# Mutating a minibinder against a DUF333 domain-containing protein

The target was a DUF333 domain-containing protein from a Bacteroidales bacterium.

Target sequence: MKKVLLSSIFSLFAISGYSQNRVIPNPASLYVKFMGYKSKVSVDEFGNQTRVCVFPDSTECDEWSFFRGTCGQAFSYCARKGCQIETETSESSQYAVCVCVDSLGNKVRTPLIDFMNQNGDSLIKDSEINRKR

Starting binder: DEDDFYDELYDIFKKYIDLNLLKNYVYGNADDITDEEKDELVEKLVKLAKEYATEENLKQLSKWDDYTAKQFLTQFFIKELKKEE

Nothing here was measured: all structures and effects on binding were computed predictions.

## Glu51Lys/Asp66Lys/Leu73Phe

In the starting binder, Glu51 on helix 3 formed a salt bridge with target Arg22. On helix 5, Asp66 hydrogen-bonded to target Ser92 and Leu73 rested against target Ile24. The mutant was predicted to bind far more weakly and could not be placed reliably. A lysine facing Arg22 probably turned attraction into repulsion, though the other mutations may have contributed.

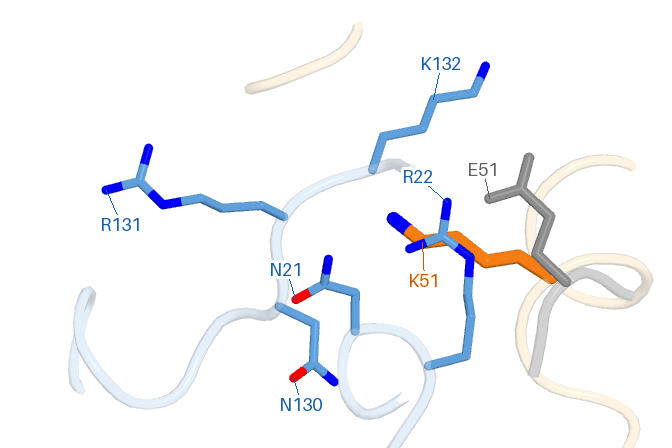
Glu51Lys overlaid on the parent's pose, with the old side chain gray, the new one orange and target residues, including Arg22 and Arg131, blue. Dashes in these pictures mark polar contacts in a single prediction; a bond that most other predictions lack is treated as absent in the text.

## Lys63Thr/Gln71Lys/Phe76Tyr

The backbone of Lys63, on helix 4, hydrogen-bonded to target Arg68. On helix 5, Gln71 grazed target Ile113 and Asp114, while Phe76 lay against target Pro25, Ile124 and Ile129. The mutations were predicted to boost binding, and this mutant became the parent.

Lys71 packed against Ile113 and formed a salt bridge with Asp114. Tyr76 kept the ring's contacts and added a hydrogen bond to target Asn130, while Thr63 only brushed Arg68. Adding polar bonds without sacrificing packing plausibly explained the gain, but no mutation was tested alone.

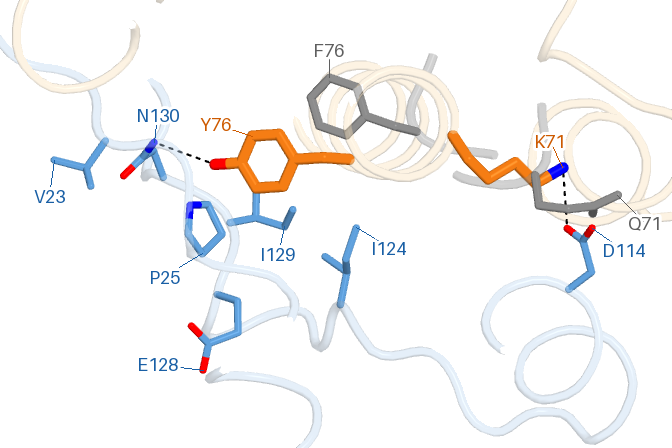
Phe76Tyr and Gln71Lys with target Pro25, Asp114, Ile124, Ile129 and Asn130.

## Glu8Gln/Gln60Leu/Tyr67Arg

Glu8 on helix 1 touched target Leu5 and Ile9, and Gln60 on helix 4 bonded to the backbone of target Ile24. Tyr67 on helix 5 engaged target Ser93, Tyr95, Pro111 and Asp114. The combination was predicted to be neutral and was not kept.

In a shifted pose, Gln8 lost contact, Leu60 traded its hydrogen bond for packing, and Arg67 paired with Asp114 while still lying against Tyr95 and Pro111. Gains and losses may have cancelled.

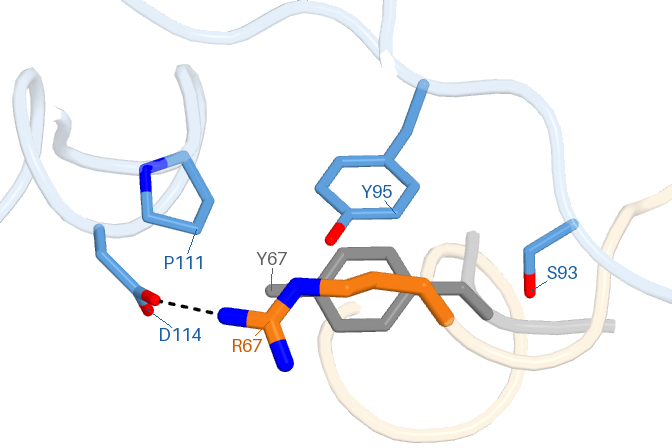
Tyr67Arg with target Ser93, Tyr95, Pro111 and Asp114.

## Tyr52Trp/Ala53Leu/Asp66Tyr

Tyr52 on helix 3 lay along target Arg22, Val23 and Ile24, and the loop residue Ala53 skimmed target Tyr18 and Ser19. Asp66 held target Ser92 through backbone and side-chain hydrogen bonds. The modelled interaction got much weaker.

The binder moved, Trp52 lost Val23, Leu53 found no lasting partner, and Tyr66 hardly reached Ser92. Bulky replacements probably fitted poorly, especially where a short polar side chain had secured the target's loop.

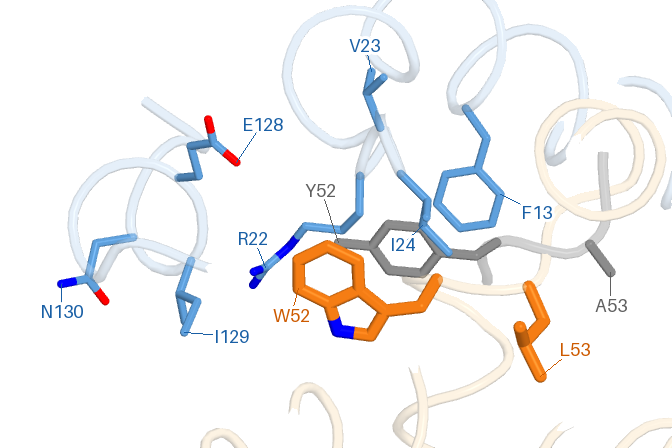
Tyr52Trp and Ala53Leu with target Arg22, Val23 and Ile24.

## Ala53Ile/Tyr76Glu/Glu80Tyr

Ala53 sat at the interface's edge, Tyr76 covered target Pro25, Ile124 and Ile129, and Glu80 on helix 5 also touched Ile129. This set was predicted to be strongly deleterious. No dependable pose emerged, but putting a carboxylate on a hydrophobic patch at position 76 was a likely cost.

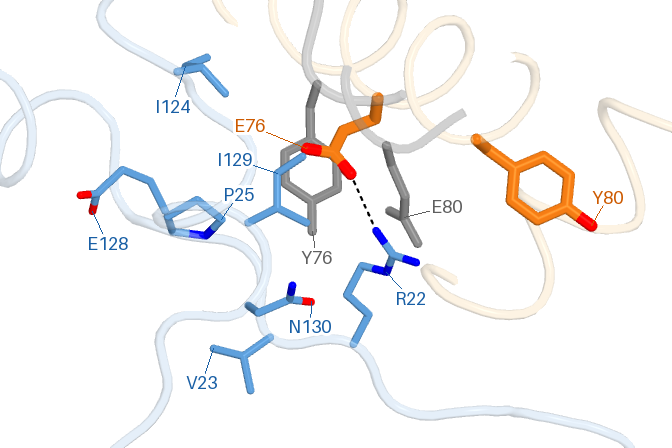
Tyr76Glu and Glu80Tyr with target Arg22, Pro25, Ile124 and Ile129.

## Ala53Pro/Glu55Asp/Lys83Glu

Ala53 and the helix 4 residue Glu55 made only glancing contacts, whereas Lys83 on helix 5 touched target Ile129 and bonded to the backbone of target Asp126. Predicted binding diminished sharply.

The pose changed, with Pro53 against target Asn21 and Arg22, Asp55 out of contact, and Glu83 near the like charge of Asp126. Binder Asn57 lost its bond to the Arg22 backbone. Charge repulsion or a loop stiffened by proline could have been responsible.

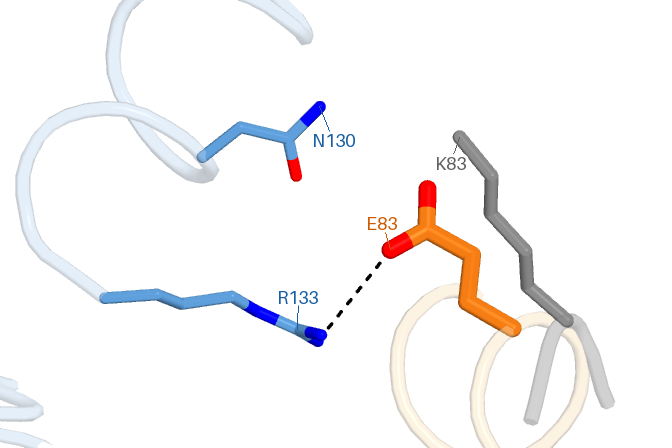
Lys83Glu with target Asn130 and Arg133, the parent overlaid on the new pose.

## Tyr52Ser/Phe72Tyr/Glu80Tyr

Phe72 on helix 5 nestled among target Pro25, Pro27, Leu30 and Ile124. Tyr52 covered target Arg22 through Ile24, and Glu80 met target Ile129. The mutant was predicted to bind more weakly.

As the binder shifted, Tyr72 gained a hydrogen bond to the Pro25 backbone and Tyr80 reached target Arg131. However, Ser52 touched only target Asn130, and binder Glu51 and Asn57 lost their bonds to Arg22. The new contacts apparently did not repay those losses.

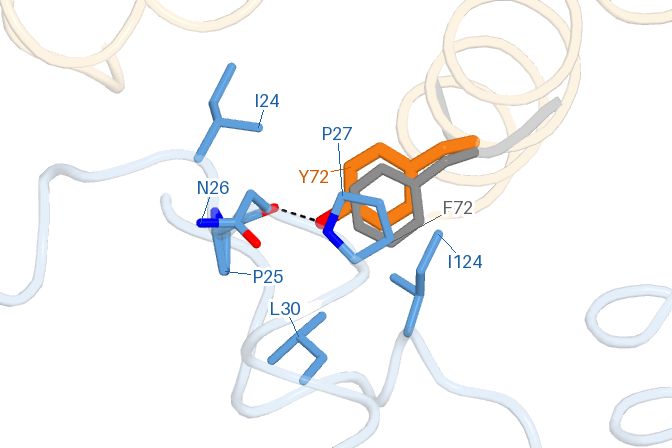
Phe72Tyr with target Pro25, Pro27, Leu30 and Ile124.

## Lys71Asn/Lys79His

Lys71 paired with target Asp114, while Lys79, further along helix 5, hydrogen-bonded to target Ser122 and the Ile124 backbone. Replacing both was predicted to diminish binding.

Asn71 scarcely reached Asp114, and His79 exchanged its bonds for one to target Asp126. Nearby contacts with target Ile129 and Asn130 also loosened. Lysine's reach and charge probably mattered at one or both sites.

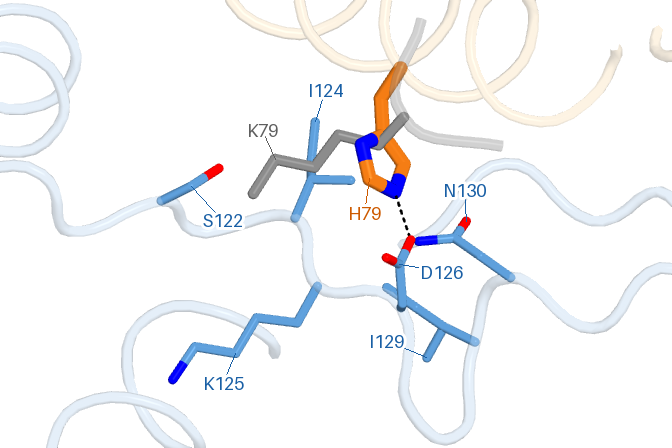
Lys79His with target Ser122, Ile124 and Asp126.

## Trp64Glu/Gln75Leu

The binder's Trp64, in the loop before helix 5, packed against the target's Ile24, Pro27 and Trp64. Gln75 on helix 5 hydrogen-bonded to target Asn117 and Ser122. The modelled interaction became far weaker.

In the altered pose, Glu64 lost Ile24, and Leu75 retained only packing against target Ile124. A charged side chain was probably a poor substitute for an indole among nonpolar neighbours, and leucine could not supply glutamine's hydrogen bonds.

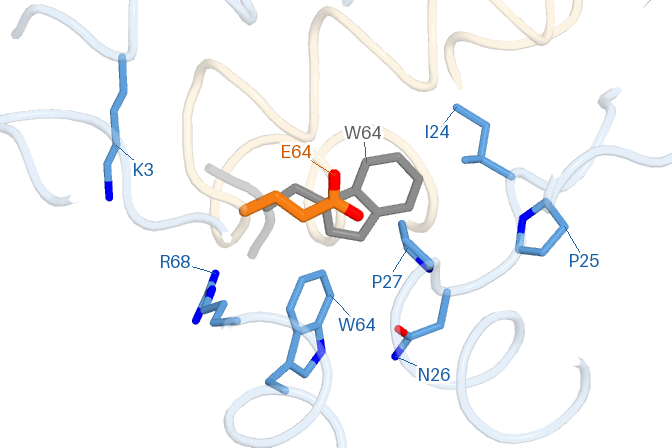
Binder Trp64Glu with the target's Ile24, Pro27, Trp64 and Arg68.

## Ala53Gly/Asp65Leu/Lys79Leu

Ala53 was peripheral, the loop residue Asp65 formed a salt bridge with target Arg68, and Lys79 bonded to target Ser122 and Ile124. The mutant was predicted to bind much more weakly, and its placement was uncertain. The leucines presumably forfeited those polar bonds, while glycine may have loosened its loop.

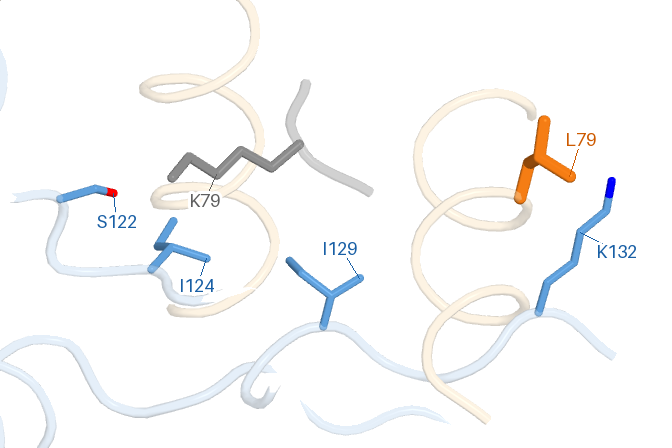
Lys79Leu overlaid on the parent's pose, with target Ser122, Ile124 and Ile129.

## Ile12Tyr/Tyr76Leu

Ile12 on helix 1 brushed target Leu6 and Ile9, while Tyr76 spanned target Pro25, Ile124, Ile129 and Asn130. The pair was predicted to be deleterious.

Tyr12 made no stable contact, and Leu76 touched only target Ile24 and Ile124. Hydrophobicity alone seemed insufficient at position 76, where the aromatic ring had covered more of the patch.

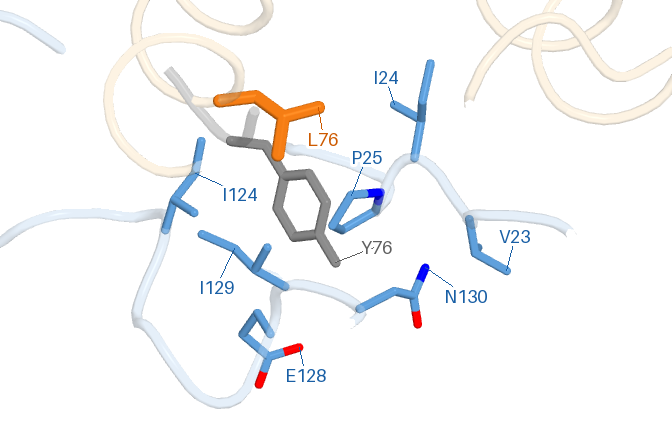
Tyr76Leu with target Ile24, Pro25, Ile124, Ile129 and Asn130.

## Phe5Trp/Phe72Tyr

Phe5 on helix 1 touched target Ile9 and Phe13, and Phe72 occupied the hydrophobic site around target Pro25 and Leu30. The modelled interaction got weaker.

Trp5 lost contact. Tyr72 again bonded to the Pro25 backbone, but the pose shifted and binder Tyr76 let go of target Ile129 and Asn130. Accommodating the hydroxyl may have displaced the helix, although neither Tyr72 mutant isolated that change.

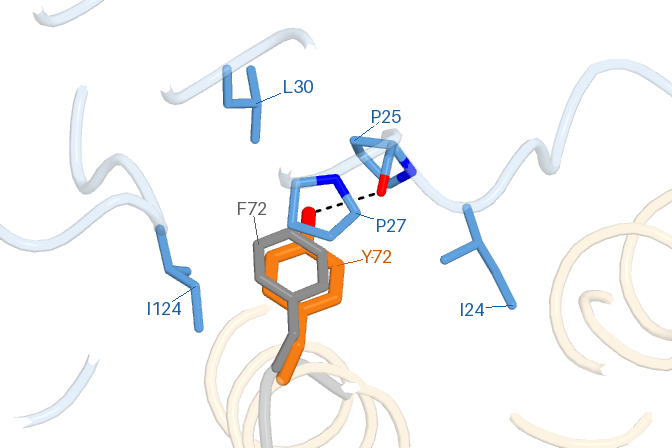
Phe72Tyr with target Ile24, Pro25, Pro27, Leu30 and Ile124.

## Asp3Glu/Glu8Arg

On helix 1, Asp3 had no consistent partner and Glu8 touched target Leu5 and Ile9. This mutant was predicted to bind more tightly and became the parent.

The pose shifted, yet neither new residue held on to the target, so their contacts did not explain the gain. Arg8 might have eased repulsion within this very acidic helix.

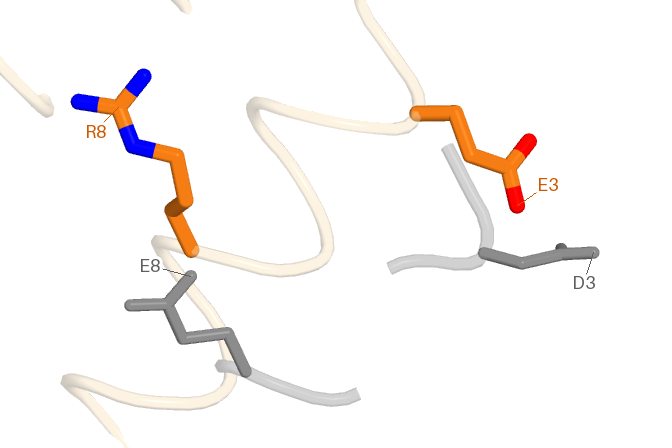
Glu8Arg and Asp3Glu, the earlier binder overlaid on the new pose, with no target residue close enough to draw.

## Asn57Tyr/Glu80Lys

Asn57 on helix 4 hydrogen-bonded to the target backbone at Arg22 and Ile24. In the new parent, Glu80 also formed a salt bridge with Arg22. The mutations were predicted to diminish binding.

Tyr57 lay against target Val23 and Ile24 without those hydrogen bonds, and binder Gln60 lost its own to target Ile24 and Asn26. Lys80 gave up the salt bridge. Extra packing apparently could not replace these polar links.

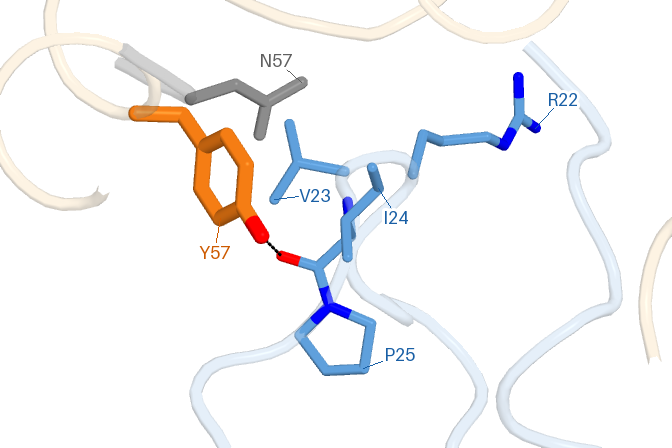
Asn57Tyr with target Arg22, Val23, Ile24 and Pro25.

## Glu2Asp/Phe5Ala/Asn57Tyr

In this parent, Glu2 and Phe5 on helix 1 had no persistent target contacts, while Asn57 gripped the target backbone. The mutant was predicted to bind far more weakly.

Asp2 and Ala5 remained unengaged. Tyr57 kept a bond to target Ile24, but binder Gln60 again lost its backbone bonds and binder Tyr52 slipped off Ile24. The larger ring probably disturbed its neighbours.

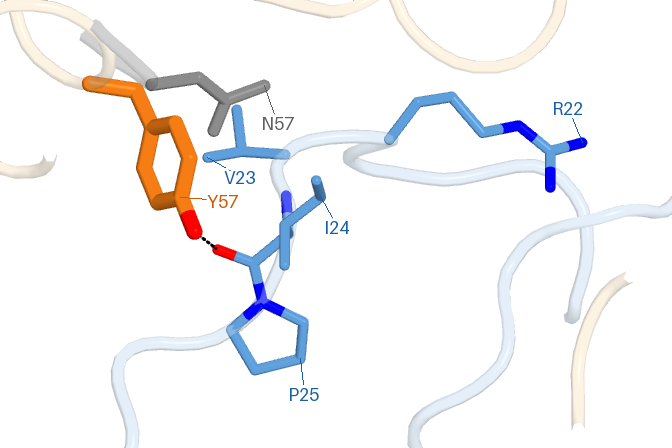
Asn57Tyr beside the target stretch from Arg22 to Pro25.

## Phe5Ala/Asn24Asp/Asn57Tyr

The binder's Phe5 and Asn24, the latter on helix 2, lay outside the interface, while Asn57 held target Arg22 and Ile24. The combination was predicted to be severely deleterious.

Ala5 and Asp24 found no partners, Tyr57 bonded to the backbone of target Pro25, and binder Gln60 once more lost its bonds. Both Tyr57 mutants carrying Phe5Ala fared worse than the one without it, hinting that Phe5 supported the binder's fold.

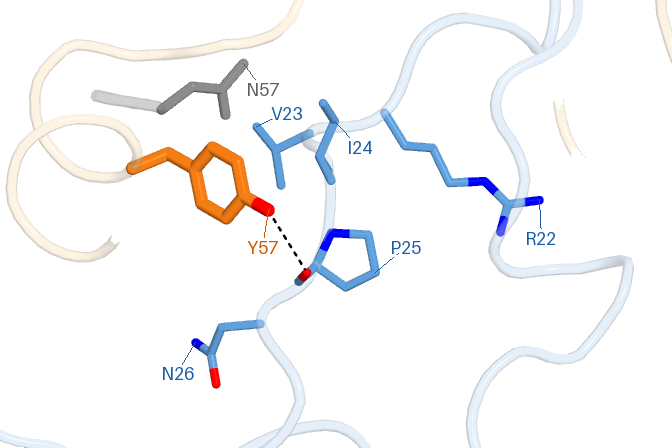
Asn57Tyr beside the target stretch from Arg22 to Asn26.

## Phe13Trp/Trp64Phe

Phe13 on helix 1 just reached target Ile24, and the binder's Trp64 contacted the target's Ile24, Pro27 and Trp64. The modelled interaction weakened greatly.

The pose shifted, Trp13 made no lasting contact, and binder Gln60 switched a backbone bond from target Asn26 to Pro25. Like Glu64 earlier, Phe64 lost Ile24, suggesting that the site needed the full indole, though Trp13 may also have strained the fold.

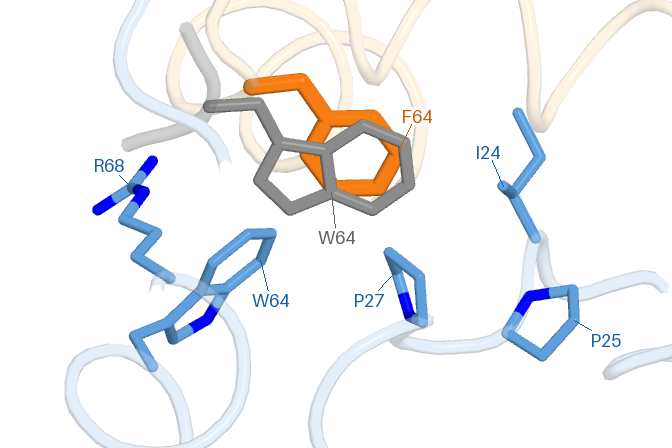
Binder Trp64Phe with the target's Ile24, Pro25, Pro27 and Trp64.

## Phe5Ala/Phe72Val

Phe5 was off the interface, whereas Phe72 bridged target Pro25, Pro27, Leu30 and Ile124. Shrinking both was predicted to diminish binding greatly.

Ala5 stayed out of contact, and Val72 reached only Pro27. The binder moved, and its Lys79 lost the bond to the Ile124 backbone. Valine probably left the site underfilled, with Phe5Ala possibly adding to the cost.

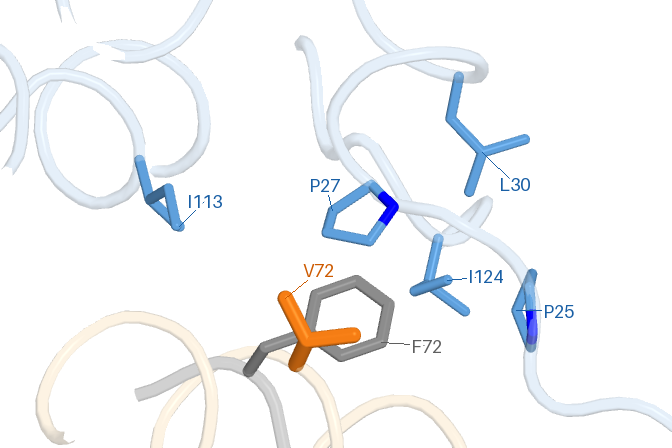
Phe72Val with target Pro25, Pro27, Leu30, Ile113 and Ile124.

## Phe5Ala/Asp35Glu/Leu45Ile

Neither Phe5 nor the helix 3 residues Asp35 and Leu45 made sustained contact with the target. The mutant was predicted to bind more weakly.

The replacements made none either, although binder Tyr67 lost its hydrogen bond to target Asp114. The contacts offered no direct explanation; altered packing within the binder was one possibility.

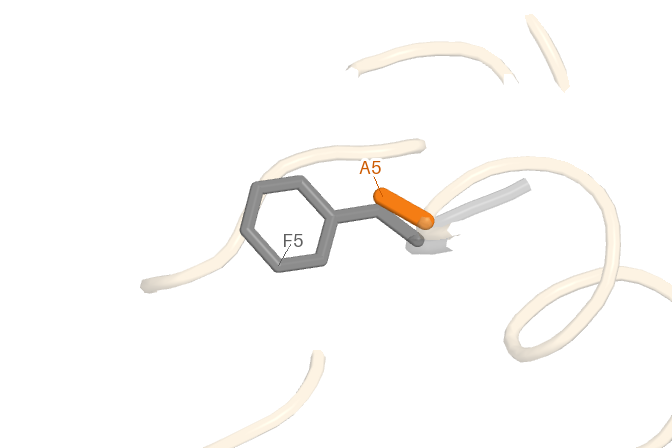
Phe5Ala, with no target residue near enough to draw.

## The final design and what the predictions favored

The best design carried Lys63Thr/Gln71Lys/Phe76Tyr and Asp3Glu/Glu8Arg. It was predicted to bind far more tightly than the starting binder, with a confidently modelled interface.

Final binder: DEEDFYDRLYDIFKKYIDLNLLKNYVYGNADDITDEEKDELVEKLVKLAKEYATEENLKQLSTWDDYTAKKFLTQYFIKELKKEE

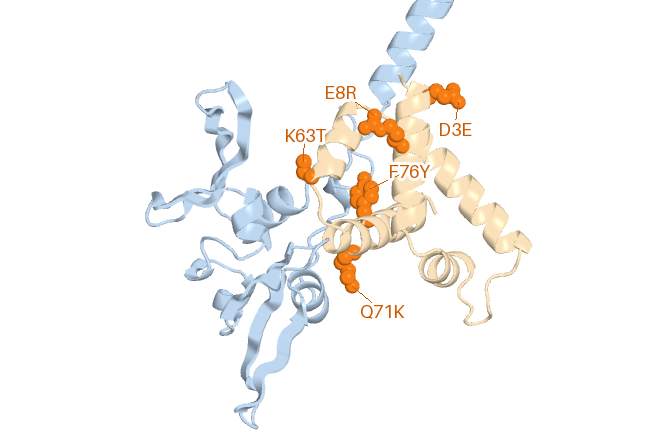
The final complex, with the target pale blue, the binder pale orange and side chains that differ from the start as orange spheres.

The predictions favored aromatic side chains over the target's hydrophobic surface around Ile24, Pro25, Pro27, Leu30, Ile124 and Ile129. On the binder, that meant tyrosine at 52, tryptophan at 64, phenylalanine at 72 and tyrosine at 76. Alongside them, the amides of binder Asn57 and Gln60 suited the target backbone from Arg22 to Asn26.

Around this core, the models preferred complementary charges: binder Glu51 and Glu80 against target Arg22, binder Asp65 against target Arg68, and binder Lys71 against target Asp114. The binder's Asp66, Tyr67 and Lys79 added hydrogen bonds to the target's Ser92, Ser93 and Ser122, respectively.

Predicted binding suffered in mutants that shrank the core aromatics or replaced them with acids, added a hydroxyl at 72, put a bulky ring at 57 or 66, or broke the charge pairs. Residues outside the interface also appeared to matter, so Phe5 seemed worth keeping. Because every mutant combined several mutations, these preferences at individual positions remained inferences.